User: The target is a stress responsive alpha/beta barrel protein from Lachnospiraceae: MVKHIVLWKFQEQLDPQQRKEAGEKMREILEPLKEVIPGVISLRIETDSLDGSNRDVMLFGEYESEEALNNYAVHPAHVEAGKYVRSVTCERACFDYQVREG

The starting nanobody is: QGQLVESGGGLVQPGGSLRLSCADAGDNFSYYYKAWYRQAPGKERELVARIKSDGSTEYADFVKGRFTISRDNAKSTLYLQMNSLKPEDTAMYYCAREVVPDWEGIYRTYWGQGTRVTVSA

This is the structural model for those sequences.
């Protein structure tokens, strides 16, 4: 199992209401990809950051394997959703890791 | 699973032709960017040609129309047709699968073992 953590800032020109709408839209277009892209175990968008956070929105993803994560990343449905994400976000950071077996 | 296997390298005279092949056994072959890179002794690995997921192509300036990248999605195979070969084309040629998820730049690259091309009289 592989986990995929992505953090973004919203673009500076977005006002607080536009940021709220952008986060809701990101959730609406990204979380359902679990239902259409094989090998995705879970997807979750978090938008209600606590004060002191240096990012505004986060994606948690879980995938069956590194190959499943790669297939998700390049899948046409994800690429299409990514167009909206790029239009409202900046300063993307990503951390991917293999779950350790205990 | 997902291994890249190059073939078709060899010894050829200047002006000759070779066709390189790369079998890529991973799922969703056409979703990935595919590329050929080369590395001559003492030099850095450099891009030769790329074919993107939408089928569009890019070539390094030194190719100057001599090489053609192509793919067969049904056979999960990448090709490089190399014509009008020159001694300076002598290098190890590597097949690459590039994960490009549309946020600019290459997220991951997977490499084959390479196939040697030698161009000499």
């Amino acid at each position: 199992m592989v986990k995929h953590i992505v953090l973004w800032k919203f673009q500076e020109q977005l006002d607080p209401q536009q940021r709220k709408e952008a986060g809701e839209k990101m959730r609406e277009i990204l979380e359902p990809l679990k239902e259409v892209i094989p090998g995705v175990i879970s997807l979750r968008i978090e938008t209600d950051s606590l004060d002191g956070s240096n990012r505004d929105v986060m994606l948690f993803g879980e995938y069956e394997s590194e190959e499943a994560l790669n297939n998700y990343a390049v899948h046409p449905a994800h690429v299409e959703a990514g167009k909206y994400v790029r239009s409202v976000t900046c300063e993307r950071a990503c951390f991917d890791y293999q779950v350790r077996e205990g | 699973q997902g291994q890249l296997v190059e073939s078709g390298g060899g010894l050829v005279q200047p002006g000759g032709s070779l066709r390189l092949s790369c079998a890529d056994a991973g799922d969703n072959f056409s979703y990935y960017y595919k590329a050929w890179y080369r590395q001559a002794p003492g030099k850095e690995r450099e891009l030769v040609a790329r074919i993107k997921s939408d089928g569009s192509t890019e070539y390094a300036d030194f190719v100057k129309g001599r090489f053609t990248i192509s793919r067969d999605n049904a056979k999960s195979t990448l090709y490089l047709q190399m014509n009008s070969l020159k001694p300076e084309d002598t290098a190890m040629y590597y097949c690459a699968r590039e994960v490009v998820p549309d946020w600019e730049g290459i997220y991951r690259t997977y490499w084959g073992q390479g196939t040697r091309v030698t161009v000499s009289a």

How does it sit, numbering each chain sequentially rather than by an antibody scheme?

Reply: All structures and binding effects here are computed, not measured. The nanobody lies mainly against a helical surface. In CDR1, Tyr31 and Tyr32 flank target Val74. In CDR3, Asp102 pairs with target Arg86, Trp103 rests against target His78 and Arg92, and Arg108 forms salt bridges with target Glu66 and Asp96. This design is the reference until a mutant beats it.

User: Would Asp27→Leu + Tyr32→Thr + Arg108→His hurt the binder's grip?

Reply: Yes, predicted binding weakens greatly. In the reference, Asp27 has a backbone hydrogen bond with target Glu67, Tyr32 hydrogen-bonds to target Asn71, and Arg108 spans two carboxylates. Shorter, mostly neutral histidine probably cannot replace those salt bridges, but the mutant has no reliable pose and no mutation can be singled out.

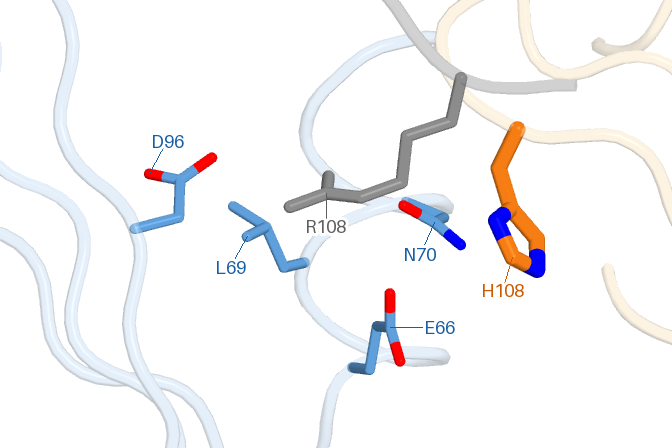
Arg108→His, with the old side chain gray, the new one orange, and target Glu66, Asn70 and Asp96 blue. Only one of the repeated predictions is pictured each time, with dashes for its possible hydrogen bonds; a bond that most other predictions lack is treated as absent in the text.

User: Does Tyr107→Pro give better affinity than the reference has?

Reply: No, predicted affinity is poorer. Tyr107 hydrogen-bonds to Asp96 on a target strand. Proline has no hydrogen-bond donor and restricts the backbone; either could matter, though the mutant's placement is uncertain.

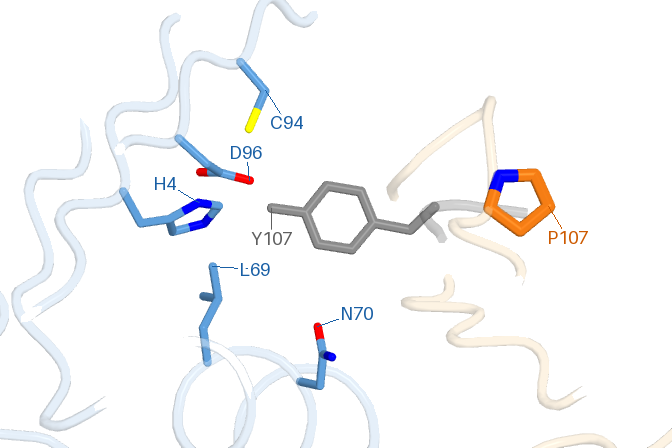
Tyr107→Pro near target His4, Cys94 and Asp96.

User: Is binding preserved, improved or reduced following Pro101→Asn + Asp102→Asn + Tyr110→Asn?

Reply: Improved, in the prediction. Binder residue 101 leaves target Ala73 and grazes Arg92. Residue 102 shifts from target Val79 to Gly82, trading its Arg86 salt bridge for a backbone hydrogen bond, while residue 110 loses hydrogen bonds to target Glu66 and Asn70. Binder Trp103 leaves target His78 for Trp8 and Val85, and this nonpolar packing may outweigh the polar losses. All three mutations enter the new reference.

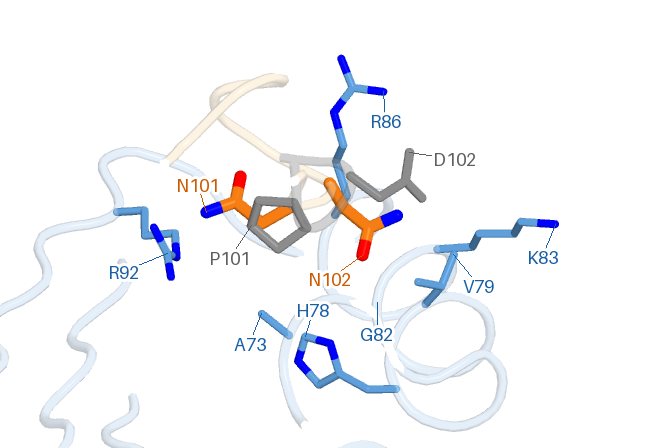
Asp102→Asn and Pro101→Asn near target Ala73, Gly82, Arg86 and Arg92.

User: Would Asn102→Thr + Trp103→Tyr + Arg108→His loosen its hold?

Reply: Yes, modelled binding is much weaker, with no dependable pose. Tyrosine may cover target Trp8, Val85 and Arg92 less fully than tryptophan, and histidine probably forfeits the salt bridge to target Asp96. Threonine's share is unknown.

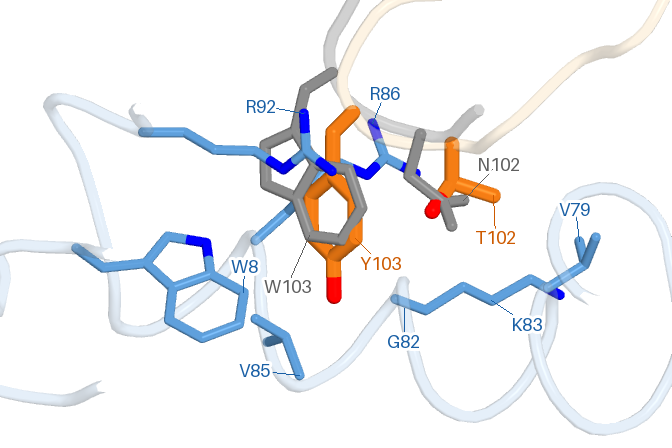
Trp103→Tyr and Asn102→Thr near target Trp8, Val85, Arg86 and Arg92.

User: Does Tyr32→Ile + Asn102→Val + Tyr107→Lys beat the reference's affinity?

Reply: No, computed affinity is far poorer, and the new contacts are unresolved. Tyr107 has no stable contact in this reference, while Asn102 meets target Gly82 and Arg86. Isoleucine removes the ring and hydroxyl that Tyr32 presents to target Asn71, a plausible cost, although the three effects cannot be separated.

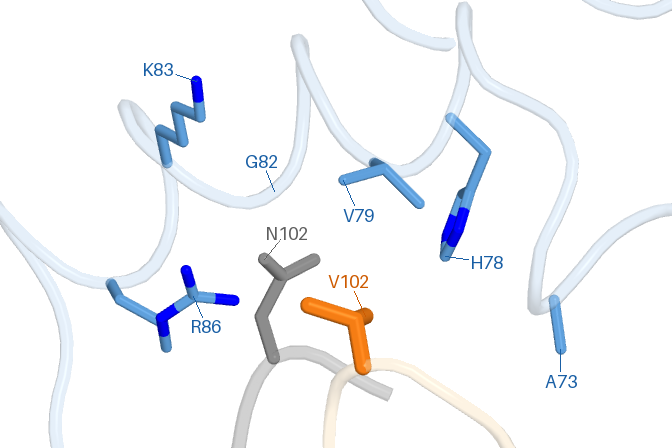
Asn102→Val near target Val79, Gly82 and Arg86.

User: Is binding preserved, improved or reduced with Tyr32→His alone?

Reply: Sharply reduced, by prediction. Tyr32 lies against target Asn70, Asn71 and Val74, hydrogen-bonding to both the backbone and side chain of Asn71. Histidine is also aromatic and polar but may be too short to do this; no trustworthy pose is available to check.

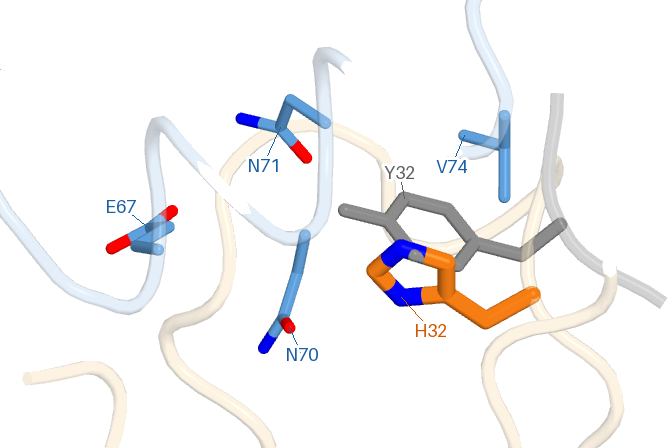
Tyr32→His near target Asn70, Asn71 and Val74.

User: Would Asn102→Asp hurt the grip?

Reply: Yes, it is expected to weaken binding. Aspartate regains the salt bridge with target Arg86 but loses the backbone hydrogen bond and the contact with target Gly82. Close fit against this helix seems worth more than charge pairing.

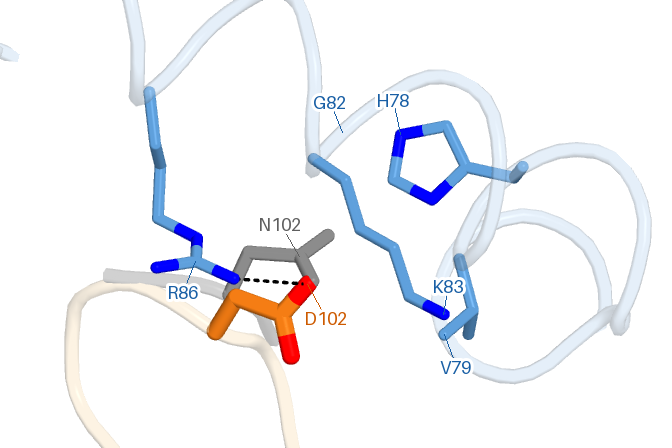
Asn102→Asp near target Gly82 and Arg86.

User: Does Asn102→Arg give better affinity?

Reply: No, far poorer predicted affinity. The mutant cannot be placed reliably, but where asparagine fits against target Gly82, a long cation could crowd the helix and repel target Lys83 and Arg86.

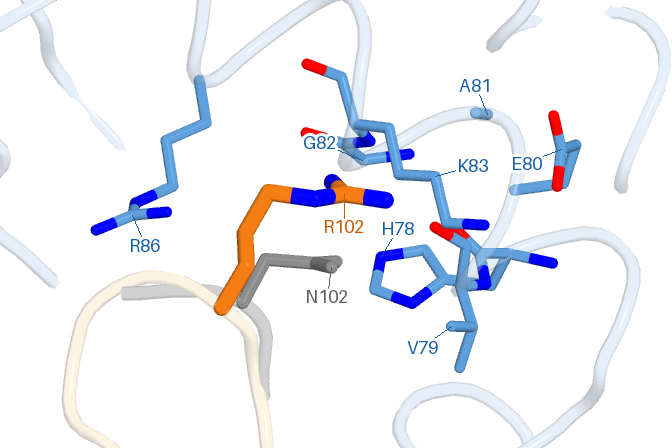
Asn102→Arg, laid onto the reference pose, near target Gly82, Lys83 and Arg86.

User: Is binding preserved, improved or reduced after Val100→Pro + Asn102→Gly + Tyr107→Arg?

Reply: Greatly reduced in the model, which finds no convincing pose. Val100 only brushes target Ala73 and Val74, and Tyr107 has no lasting partner, so their contacts explain little. Glycine removes the side chain beside target Gly82 and, with proline, may reshape CDR3.

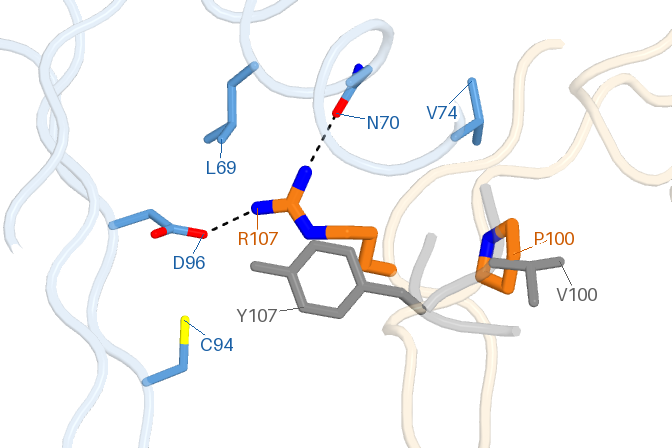
Tyr107→Arg and Val100→Pro near target Asn70, Val74 and Asp96.

User: Would Asn101→Ser + Gly105→Asp + Asn110→Tyr weaken binding?

Reply: Yes, predicted binding falls. Ser101 still grazes target Arg92, Asp105 makes no steady contact, and Tyr110 recovers hydrogen bonds to target Glu66 and Asn70. However, binder Glu104 loses a salt bridge with target Arg92, which may cost more than those bonds return.

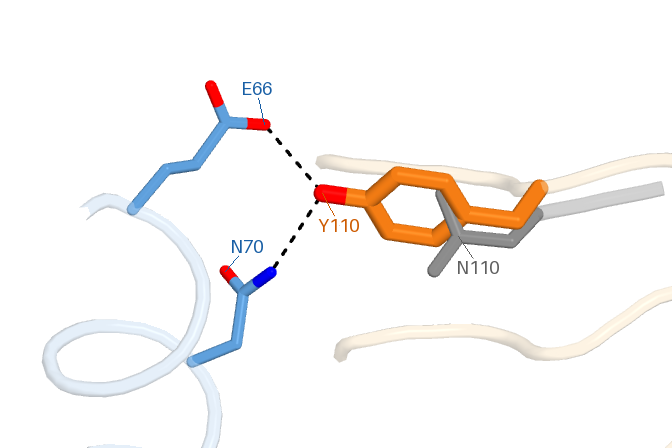
Asn110→Tyr near target Glu66 and Asn70.

User: Does Tyr32→Arg improve on the reference's affinity?

Reply: No, modelled affinity is much poorer, and the pose is uncertain. Arginine offers length and hydrogen-bond donors, but probably cannot reproduce the rigid ring's fit against target Asn70, Asn71 and Val74.

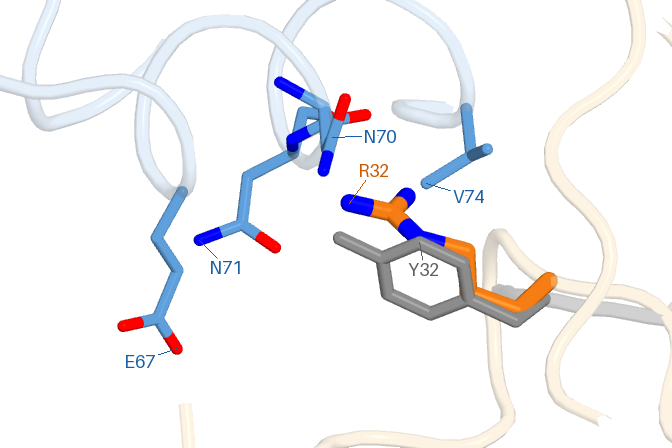
Tyr32→Arg, laid onto the reference pose, near target Asn70, Asn71 and Val74.

User: Is binding preserved, improved or reduced with Asn102→Val alone?

Reply: Greatly improved, by prediction. Valine keeps the contact with target Gly82 and the backbone hydrogen bond to Arg86, and adds packing against that arginine. Binder Trp103 now also reaches target Gly82. A compact nonpolar side chain seems to suit the space beside a helical glycine. The earlier triple mutant containing Val102 therefore probably suffers from its other mutations. This mutant becomes the reference.

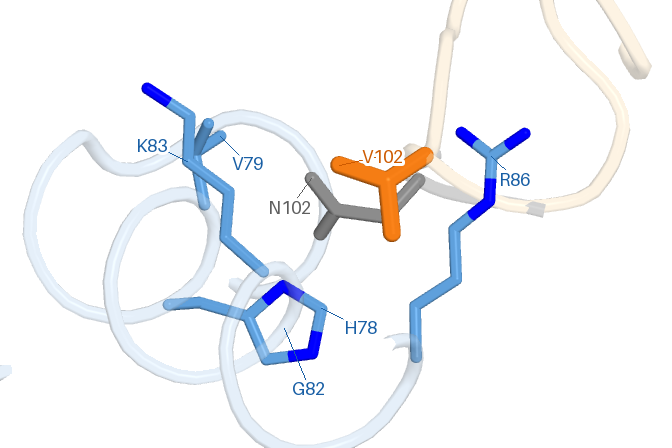
Asn102→Val near target Gly82, Lys83 and Arg86.

User: Would Tyr31→Phe + Val102→Leu + Arg108→Thr hurt the grip?

Reply: Yes, computed binding drops steeply, leaving no credible pose. Phenylalanine retains the ring that meets target Val74, His75 and Pro76, while leucine adds bulk near target Gly82. Threonine cannot form salt bridges with target Glu66 and Asp96, making it a likely but unproven contributor.

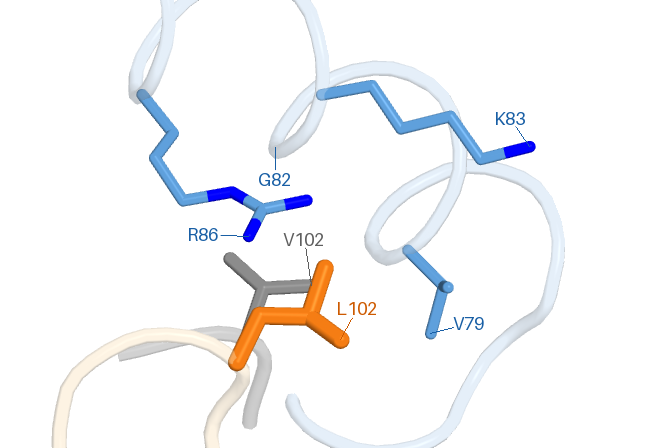
Val102→Leu near target Gly82 and Arg86.

User: Does Lys34→Met + Asn101→Pro + Val102→Glu give better affinity?

Reply: No, predicted affinity is far poorer. Binder residue 34 has no stable contact either way. Pro101 brushes target Ala73, and Glu102 gains target Val79 and an Arg86 salt bridge while losing Gly82 and the backbone hydrogen bond. Binder Trp103 meets target His78 again, suggesting that CDR3 slips toward its starting arrangement. Binder Gln1 and Asn28 also lose hydrogen bonds to target Asn70 and Asn71.

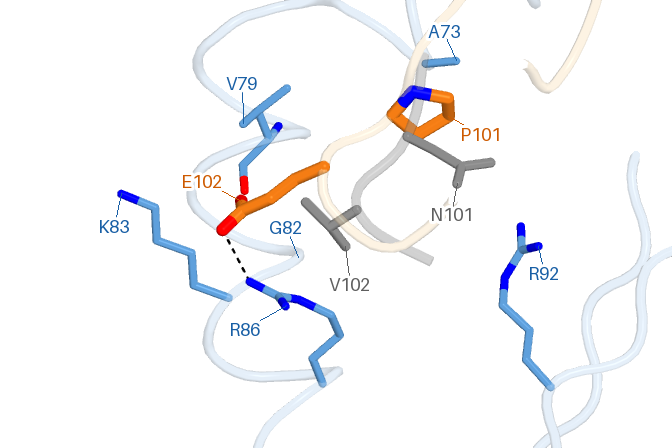
Val102→Glu and Asn101→Pro near target Ala73, Val79 and Arg86.

User: Is binding preserved, improved or reduced by Tyr32→His with Val102 present?

Reply: Greatly reduced again in the prediction, without a settled pose. Valine apparently cannot compensate for disturbing Tyr32's packing and its hydrogen bonds to target Asn71.

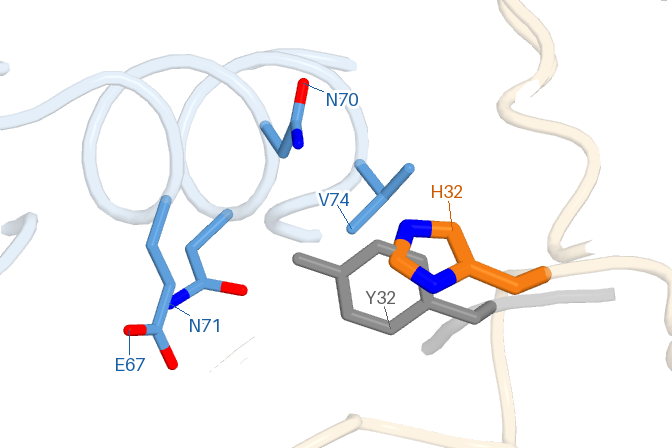
Tyr32→His near target Glu67, Asn70, Asn71 and Val74.

User: Would Gly26→Ile + Tyr32→Phe + Val102→Leu loosen the hold?

Reply: Yes, expected binding is much weaker. Ile26 makes fuller contact with target Glu67. Phe32 still lies against target Asn70 and Val74 but, lacking the hydroxyl, loses the hydrogen bonds to Asn71. Leu102 keeps its backbone bond yet shifts its packing from target Arg86 to Lys83, and binder Trp103 leaves target Gly82. Both the missing hydroxyl and leucine's bulk may contribute.

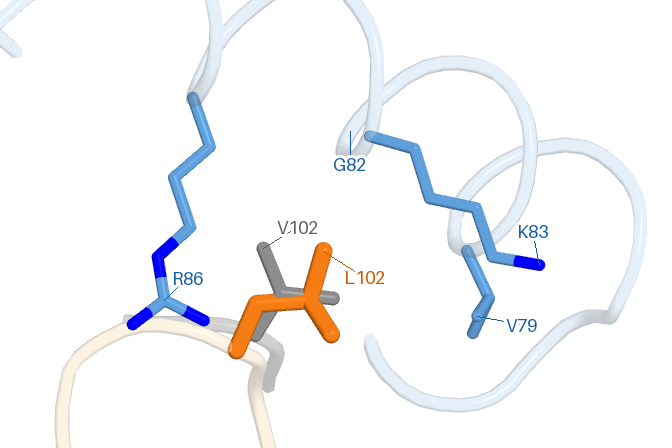
Val102→Leu near target Gly82, Lys83 and Arg86.

User: Which design is best overall?

Reply: The one carrying Pro101→Asn + Asp102→Val + Tyr110→Asn, which has a confidently modelled interface and far better predicted binding than the start: QGQLVESGGGLVQPGGSLRLSCADAGDNFSYYYKAWYRQAPGKERELVARIKSDGSTEYADFVKGRFTISRDNAKSTLYLQMNSLKPEDTAMYYCAREVVNVWEGIYRTNWGQGTRVTVSA

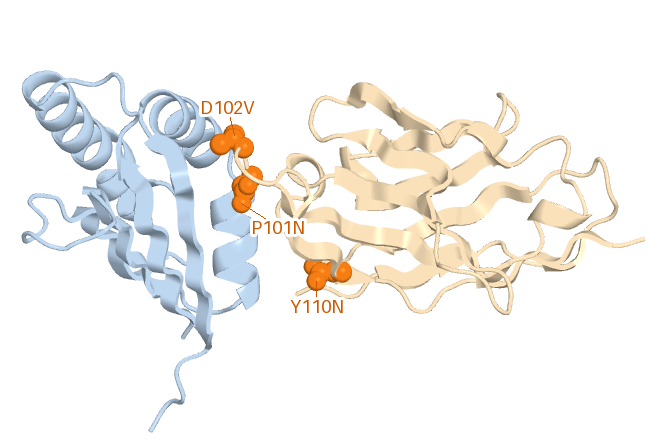
The final complex, target pale blue and binder pale orange, with side chains that differ from the start as orange spheres.

User: What does this target want from a binder?

Reply: In CDR1, the predictions favor Tyr32, with its ring against target Asn70 and Val74 and hydrogen bonds to Asn71, alongside Tyr31 covering target Val74 to Pro76. In CDR3, they favor compact, nonpolar Val102 against target Gly82 and Arg86. They also support a large aromatic, Trp103, by target Trp8 and Val85, acidic Glu104 facing target Arg92, and basic Arg108 between target Glu66 and Asp96, although no mutant isolates these three or Tyr31.

They argue against replacing Tyr32, putting either charge at binder position 102, or introducing proline at 107. An added salt bridge or hydrogen bond appears to be a poor trade when it disturbs the fit of CDR3.